Client: The target is a bacterial DUF192 domain-containing protein, and the starting design is a 63-residue minibinder.

Target: MAGRRAVHERTGKVLAEKLEMPRTFIGRGIGLMFRRTLEPGRGMWIAPCNGIHMMFMSFAIDAVFLDGRERVRKVYRNLPAWWGVVWLEWGAHSVLELPSGSTAGIDLQPGDRVVIA

Starting design: DEEEYYRMAEEFAELLREFDPDAAENFRELVKDPGKREPLRELMRRFLEAARSGGGDFPPYHN

The two are predicted to dock like this:
């Protein structure tokens, strides 16, 4: 699957260099479960999605929820493995799941556009 | 019952391997943990049922 690059438009800062985008029902359901690590610059863009759980995850993540126009809806930083959950993020249509710390130092504000290419 | 669990685990591992071989290997280690057995059984059952039925519905939560 071709990797996608994600950039926070307003600041020009890179959120991910190579995102996976699962295209199958099974791939989207599994997501990052059971992986040992997630390398810096990598991540997963899951659509459609308005909620996530961290059960069966081996590492924490930063989760950037996006609306239908790829604008920031909500950012969860350092969502813990196993115990983390986002029940329902109203208005979200997708999520970027990134290594914990990927959003550090990036001023992600609701409404900001993320360019994914 | 325990035999069924491991049978499901092998089938699920094959699904994972097609998606992510490293994840499948890690799953095989996790399946040996008795503390994870009940949540893994439920997860495996859901995914295997969905795979057999054509998987029309997207799961409500991901990861």
């Amino acid at each position: 699957m071709a990797g996608r690059r994600a950039v926070h438009e307003r600041t020009g800062k890179v959120l991910a260099e190579k995102l996976e985008m699962p295209r199958t029902f099974i791939g989207r359901g599994i997501g990052l479960m059971f992986r040992r690590t997630l390398e810096p610059g990598r991540g997963m863009w899951i659509a459609p999605c308005n909620g996530i759980h961290m059960m069966f995850m081996s590492f924490a993540i930063d989760a950037v929820f996006l609306d239908g126009r790829e604008r920031v809806r909500k950012v969860y930083r350092n969502l813990p493995a196993w115990w983390g959950v986002v029940w329902l993020e109203w208005g979200a249509h997708s999520v970027l799941e990134l290594p914990s710390g990927s959003t550090a130092g990036i001023d992600l504000q609701p409404g900001d556009r993320v360019v994914i290419a | 019952d325990e035999e069924e669990y491991y049978r499901m685990a092998e089938e699920f591992a094959e699904l994972l391997r097609e998606f992510d071989p490293d994840a499948a290997e890690n799953f095989r280690e996790l399946v040996k943990d008795p503390g994870k057995r009940e949540p893994l059984r439920e997860l495996m059952r859901r995914f295997l049922e969905a795979a057999r039925s054509g998987g029309g519905d997207f799961p409500p939560y991901h990861n």

How does the binder sit?

Consultant: The structures and the binding changes both come from a computer model that predicts and rates interfaces; nothing is measured. Three binder helices cover a hydrophobic stretch of the target. The binder's Phe12, Leu16, Ala23, Phe27, Leu30, Leu40 and Leu43 gather around target Phe34, whose backbone forms a hydrogen bond with binder Asn26. Nearby, the binder's Phe19 and Phe47 meet target Ile30, and binder Asp20 forms a salt bridge with target Arg35. In the binder's tail, His62 pairs backbone to backbone with target His53.

Client: What happens in round 1, with F19I, N26D and L43F?

Consultant: The set is predicted to diminish binding, so the starting design remains the parent sequence. No reliable placement emerges for the variant. The edits remove a ring beside target Ile30, put a charge near the backbone of target Phe34, and enlarge a side chain facing target Met33. Any of these could be responsible.

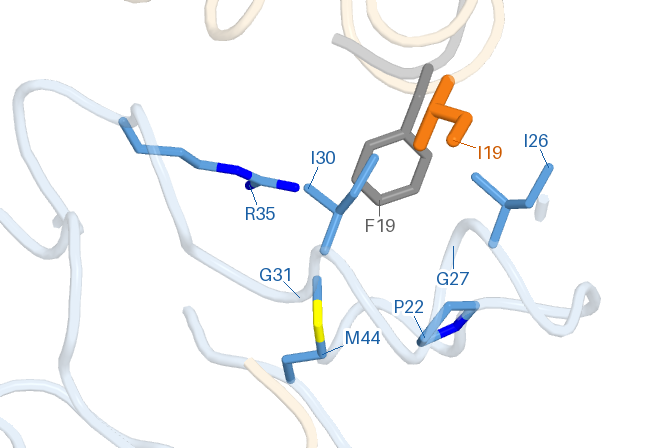
Binder edit F19I near target Pro22, Gly27 and Ile30, with the old side chain gray, the new one orange and target residues blue. Dashes in these pictures mark polar contacts in a single prediction; some don't hold up in repeat predictions, and the text doesn't count them.

Client: What about D20S alone?

Consultant: It is predicted to boost binding, and joins the parent sequence. In the binder loop after the first helix, serine gives up the salt bridge and only grazes target Arg35, while binder Asp22 gains a salt bridge with target Arg36. That pairing may suit this arginine-bearing loop better.

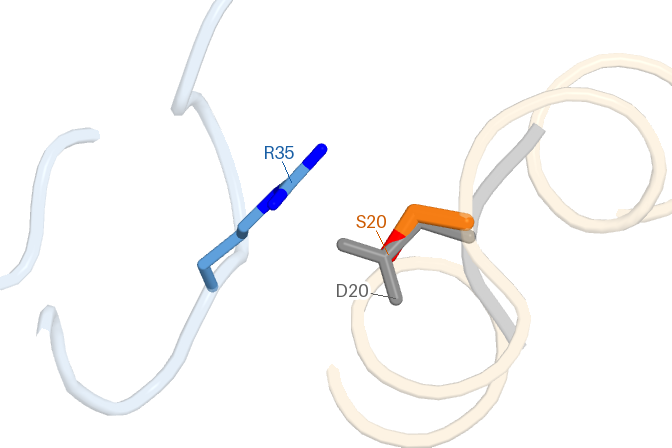
Binder edit D20S beside target Arg35.

Client: Round 3 combines F19Y, G55N and F58L. How does it fare?

Consultant: It is superior by the score, and all three edits carry forward. Binder Tyr19 keeps the ring against target Gly27 and Ile30, adds Ile26, and hydrogen-bonds to target Thr24. In the binder's tail, Leu58 reaches target Ile26 as well as Phe25, while Asn55 has no lasting contact. Tyrosine plausibly suits a greasy patch with a polar rim, though its share cannot be separated.

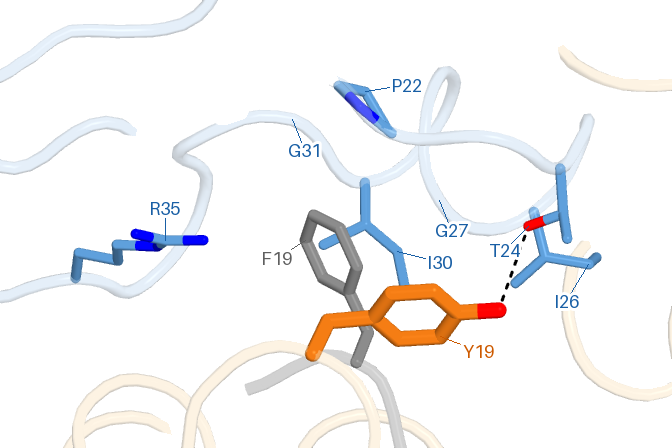
Binder edit F19Y with target Thr24, Ile26, Gly27 and Ile30.

Client: And F12I, H62Q and N63L?

Consultant: Together they are predicted to be strongly deleterious, and are dropped. In the parent sequence, Phe12 rests on target Phe34, His62 lies against target Arg28 and Ile46, and Asn63 has no stable partner. Losing either ring might matter, but the variant's position is too uncertain to tell.

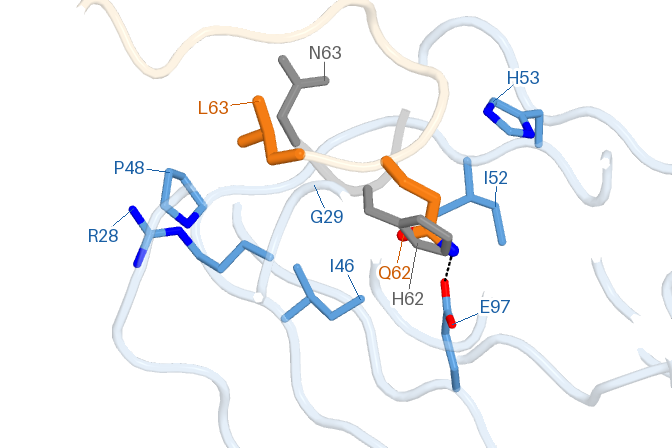
Binder edits H62Q and N63L near target Arg28, Ile46 and His53.

Client: What does H62K do by itself?

Consultant: It is inferior by the score, so histidine stays. Binder His62 fits against target Arg28 and Ile46 and makes a backbone hydrogen bond with target Gly51. Lysine merely brushes the surface. Its flexible, positively charged side chain may settle poorly beside the arginine.

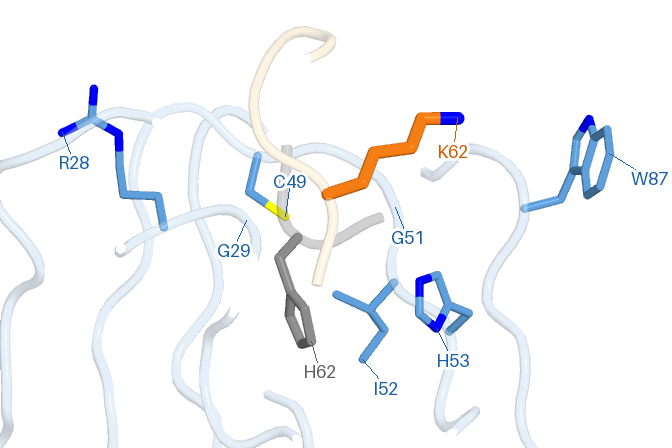
Binder edit H62K with target Arg28, Gly29, Gly51 and Trp87.

Client: Round 6 pairs A23D with L58S. What is the result?

Consultant: The pair is predicted to diminish binding sharply and is discarded. There is no dependable structure, but the old contacts suggest reasons. Binder Ala23, in the second helix, tucks against target Phe34 and Arg35, where burying a carboxylate could be costly. Serine also removes the hydrocarbon that binder Leu58 offers target Phe25 and Ile26.

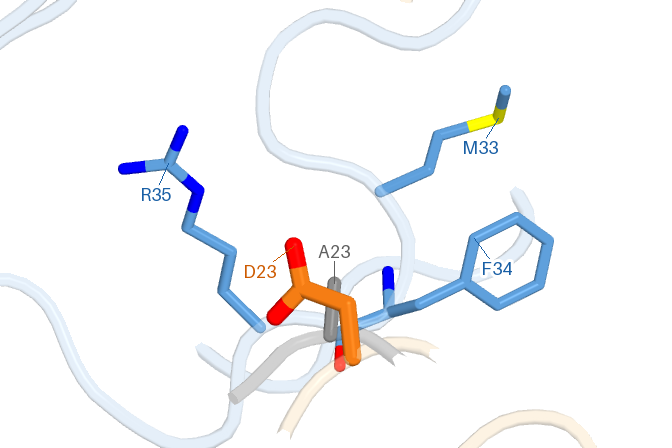
Binder edit A23D beside target Met33, Phe34 and Arg35.

Client: How about A23V with A51I?

Consultant: This is predicted to be neutral, leaving the parent sequence unchanged. Binder Val23 keeps target Phe34 but loses Arg35, and binder Ile51 reaches target Phe25. Meanwhile binder Phe12 shifts from target Phe34 to Ile30, and binder Tyr19 loses its hydrogen bond. Gains and losses seem to cancel.

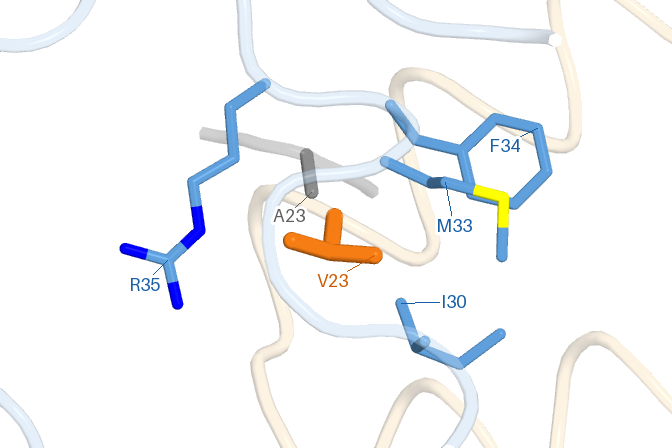
Binder edit A23V with target Ile30, Phe34 and Arg35.

Client: What comes of N26D, A50K and Y61T?

Consultant: The variant is far inferior by the score and is set aside. It cannot be placed reliably. Aspartate lacks the amide donor that binder Asn26 may offer the backbone of target Phe34, while the binder's Ala50 and Tyr61 have only light contacts to lose. N26D also appears in round 1, but never alone, so it remains only a suspect.

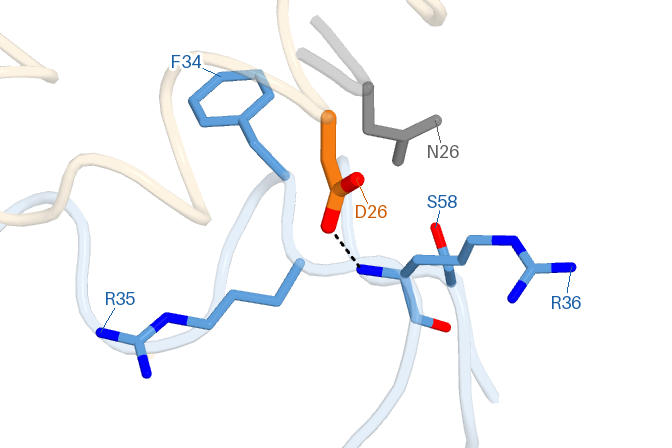
Binder edit N26D near target Phe34, Arg35 and Arg36.

Client: Round 9 brings Y19F, F47H and G56E. How do they compare?

Consultant: They are predicted to be deleterious, and none is kept. Binder Phe19 cannot hydrogen-bond to target Thr24. In the third helix, binder His47 bonds to the backbone of target Gly29 but lacks phenylalanine's contacts with target Ile26 and Met33, perhaps a poor trade on so oily a surface. Binder Glu56 gains contact with target Phe25.

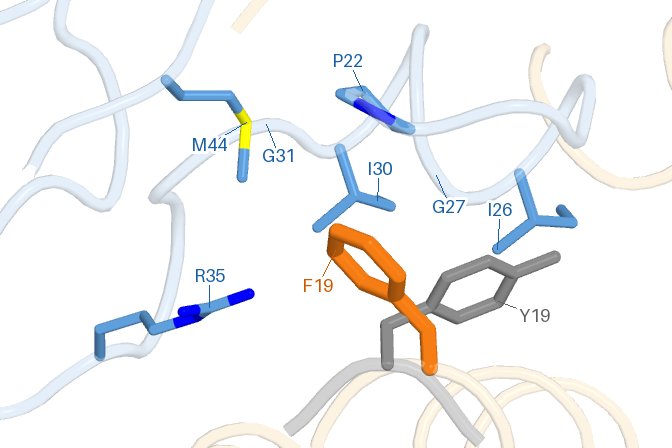
Binder edit Y19F with target Pro22, Gly27 and Ile30.

Client: What about H62P?

Consultant: It is level by the score, so His62 remains. Proline keeps target Ile46, adds Cys49, and moves the backbone hydrogen bond from target Gly51 to His53. Binder Asn63 also picks up target Leu32 and Met33. Set beside lysine, this suggests that a well-seated tail matters more than histidine itself.

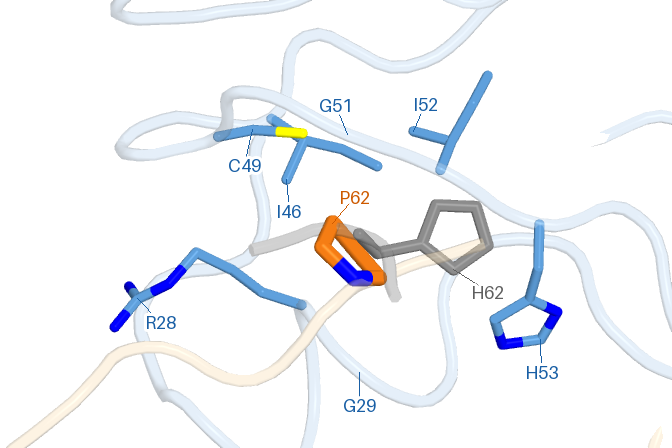
Binder edit H62P with target Ile46, Cys49 and His53.

Client: And A23W, P39F and L43V?

Consultant: These are predicted to diminish binding greatly, and are not retained. No trustworthy arrangement emerges. Tryptophan may overcrowd the space binder Ala23 occupies beside target Phe34, phenylalanine adds bulk by target Phe56, and valine may fall short of binder Leu43's reach to target Met33, Phe34 and Phe56.

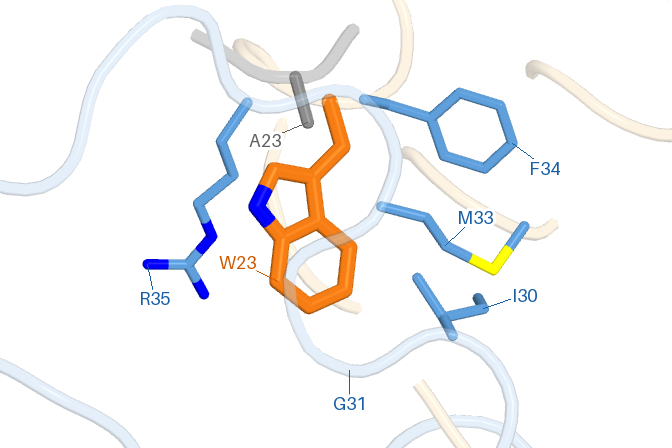
Binder edit A23W near target Met33, Phe34 and Arg35.

Client: Round 12 has L43M and Y61H. Where does it land?

Consultant: It is inferior by the score, and the parent sequence stands. Binder Met43 meets the same target residues as leucine, and binder His61 is as peripheral as tyrosine, so the edited positions explain little. The cost may be indirect: binder Phe47 loses target Met33, and binder His62 loses target Ile46 and Gly51.

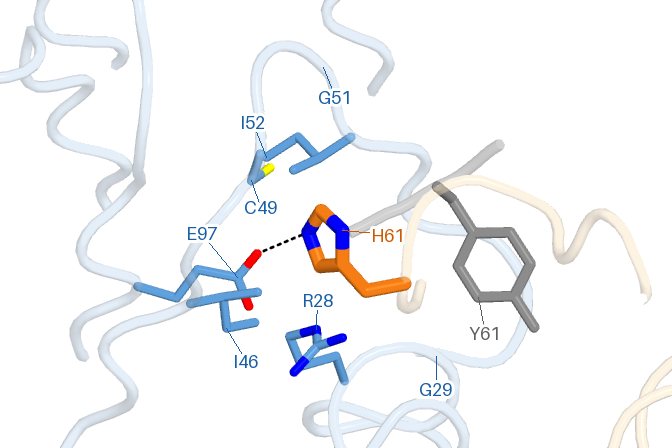
Binder edit Y61H near target Gly51 and Ile52.

Client: What do G56E and P59L do?

Consultant: They are predicted to be beneficial, and both enter the parent sequence. Binder Pro59 has no persistent contact, whereas Leu59 covers target Phe25 and Ile26. Binder Glu56 leans on target Phe25, which glycine hardly reaches. Covering these hydrophobic side chains may outweigh several losses, including binder Leu58's contact with target Phe25. Neither edit is tested alone.

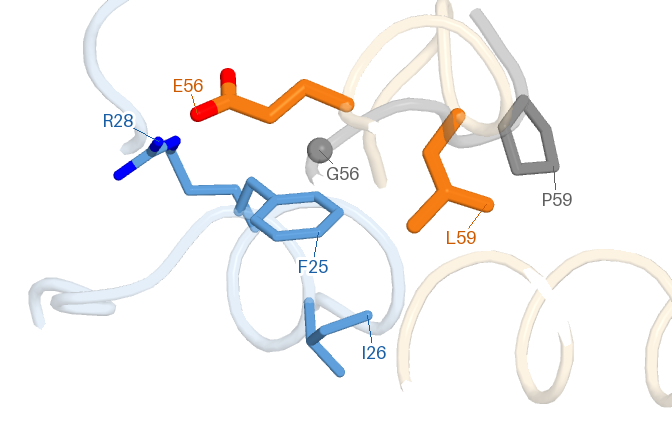
Binder edits P59L and G56E with target Phe25, Ile26 and Arg28.

Client: How does Y61K fare?

Consultant: It is predicted to be neutral and is not adopted. Binder Tyr61 only skims the target, while Lys61 hydrogen-bonds with target His53 and the backbone of Trp87. Bonds at an exposed site may merely replace bonds to water.

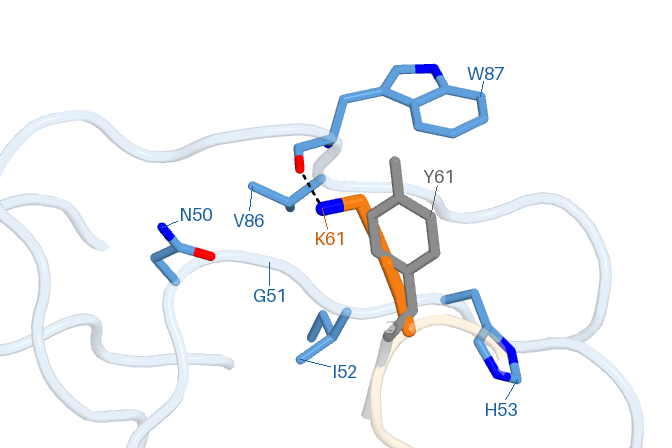
Binder edit Y61K with target His53 and Trp87.

Client: What about L43I, A50L and Y61A in round 15?

Consultant: By the score they are far inferior, so they are dropped. Binder Ile43 retains target Phe56 but loses Met33 and Phe34, suggesting that branching near the backbone fits poorly here. Binder Leu50 now touches target Ile26 as well as Phe25, possibly displacing binder Leu59, which loses both. Binder Ala61 makes no regular contact.

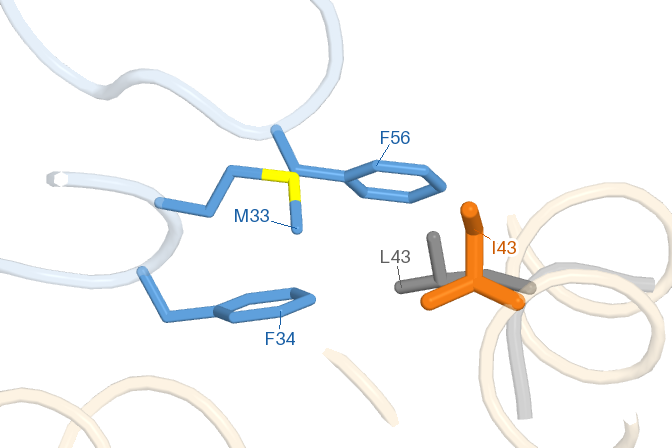
Binder edit L43I with target Met33, Phe34 and Phe56.

Client: And F12Y, L15G and Y19F?

Consultant: This trio is predicted to be highly deleterious and goes no further. All lie in the binder's first helix. Tyr12 still meets target Phe34, but Gly15 gives up target Ile26, and Phe19 loses the bond to target Thr24. Glycine may also loosen the helix, and the new hydroxyl at position 12 may be awkward to bury.

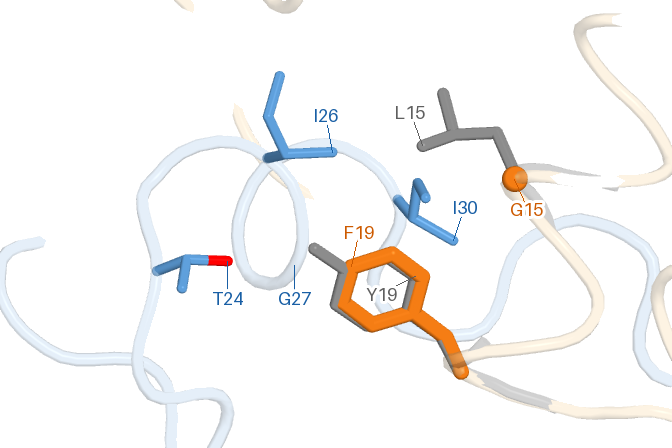
Binder edits Y19F and L15G with target Thr24, Ile26, Gly27 and Ile30.

Client: What follows from S20D, L43K and L59D?

Consultant: They are predicted to diminish binding severely, and the parent sequence holds. Binder Lys43 loses target Phe34 and brings charge to a hydrophobic patch, while binder Asp59 leaves target Phe25 and Ile26. Binder Asp20 regains its salt bridge with target Arg35 as binder Asp22 loses its own with target Arg36. This reverses round 2 and suggests that the two bridges compete.

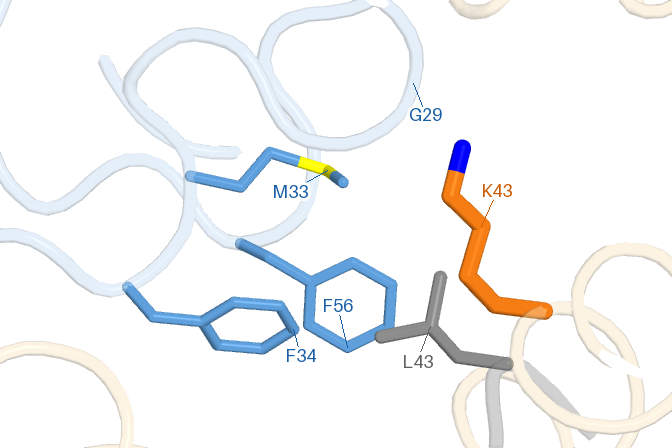
Binder edit L43K with target Met33, Phe34 and Phe56.

Client: Round 18 introduces D1G, F27M and E42T. What is the outcome?

Consultant: The set is predicted to boost binding and becomes part of the parent sequence. Binder Met27 lies against target Phe34, as phenylalanine does, and binder positions 1 and 42 have no consistent target contact before or after. Binder Glu25 loses a salt bridge with target Arg36. These contacts do not explain the gain.

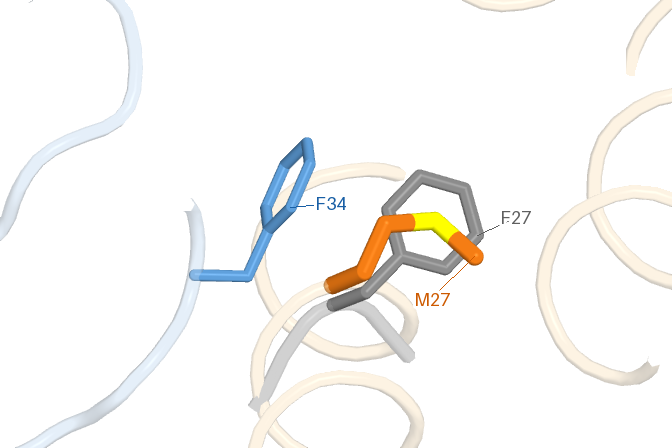
Binder edit F27M beside target Phe34.

Client: How about M8L, L30V and Y61K?

Consultant: They are predicted to be neutral, and are left out. Binder position 8 stays off the interface, and binder Val30 preserves leucine's contacts with target Phe34 and Phe56. Binder Lys61 hydrogen-bonds with target Asn50, His53 and Trp87, again without a computed advantage.

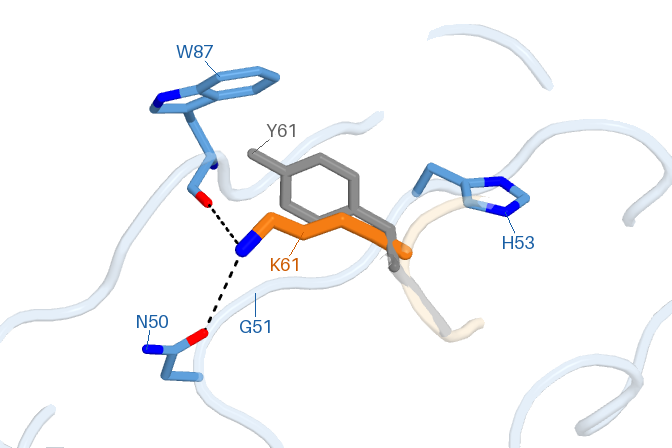
Binder edit Y61K with target Asn50, Gly51, His53 and Trp87.

Client: Which design is best overall?

Consultant: The one from round 18, which is far superior to the start by the score and has a confidently predicted interface. It carries D1G, F19Y, D20S, F27M, E42T, G55N, G56E, F58L and P59L.

Final design: GEEEYYRMAEEFAELLREYSPDAAENMRELVKDPGKREPLRTLMRRFLEAARSGNEDLLPYHN

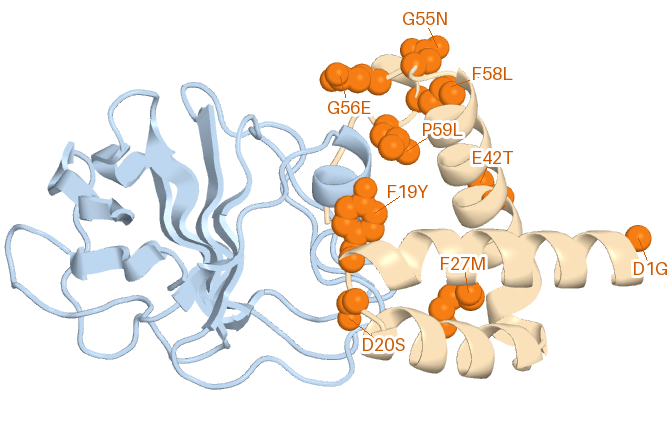
The whole final complex, with the target pale blue, the binder pale orange and side chains that differ from the start as orange spheres.

Client: So what does this target want from a binder?

Consultant: The predictions favor a close hydrophobic fit around target Met33, Phe34 and Phe56, supplied by the binder's Phe12, Leu16, Met27, Leu30, Leu40 and Leu43, with Phe47 bridging to target Ile30. Every variant replacing binder Leu43 fares worse, although each includes other edits. Binder position 23 appears to suit a small nonpolar side chain, alanine or valine, and position 26 an amide that can bond to the target backbone.

Around that core, they favor tyrosine at binder position 19 beside target Thr24, leucines at binder positions 15 and 59 on the patch formed by target Phe25 and Ile26, and serine at binder position 20, with Asp22 pairing with target Arg36. Histidine or proline at binder position 62 seats the tail against target Ile46.

The clearest things to avoid in the binder are aspartate at 20 and lysine at 62, since single edits isolate both. Combined edits also argue against charge or great bulk at 23, aspartate at 26, glycine at 15, and polar or charged replacements at 43, 47 and 59. Extra hydrogen bonds from position 61 bring no predicted gain in binding.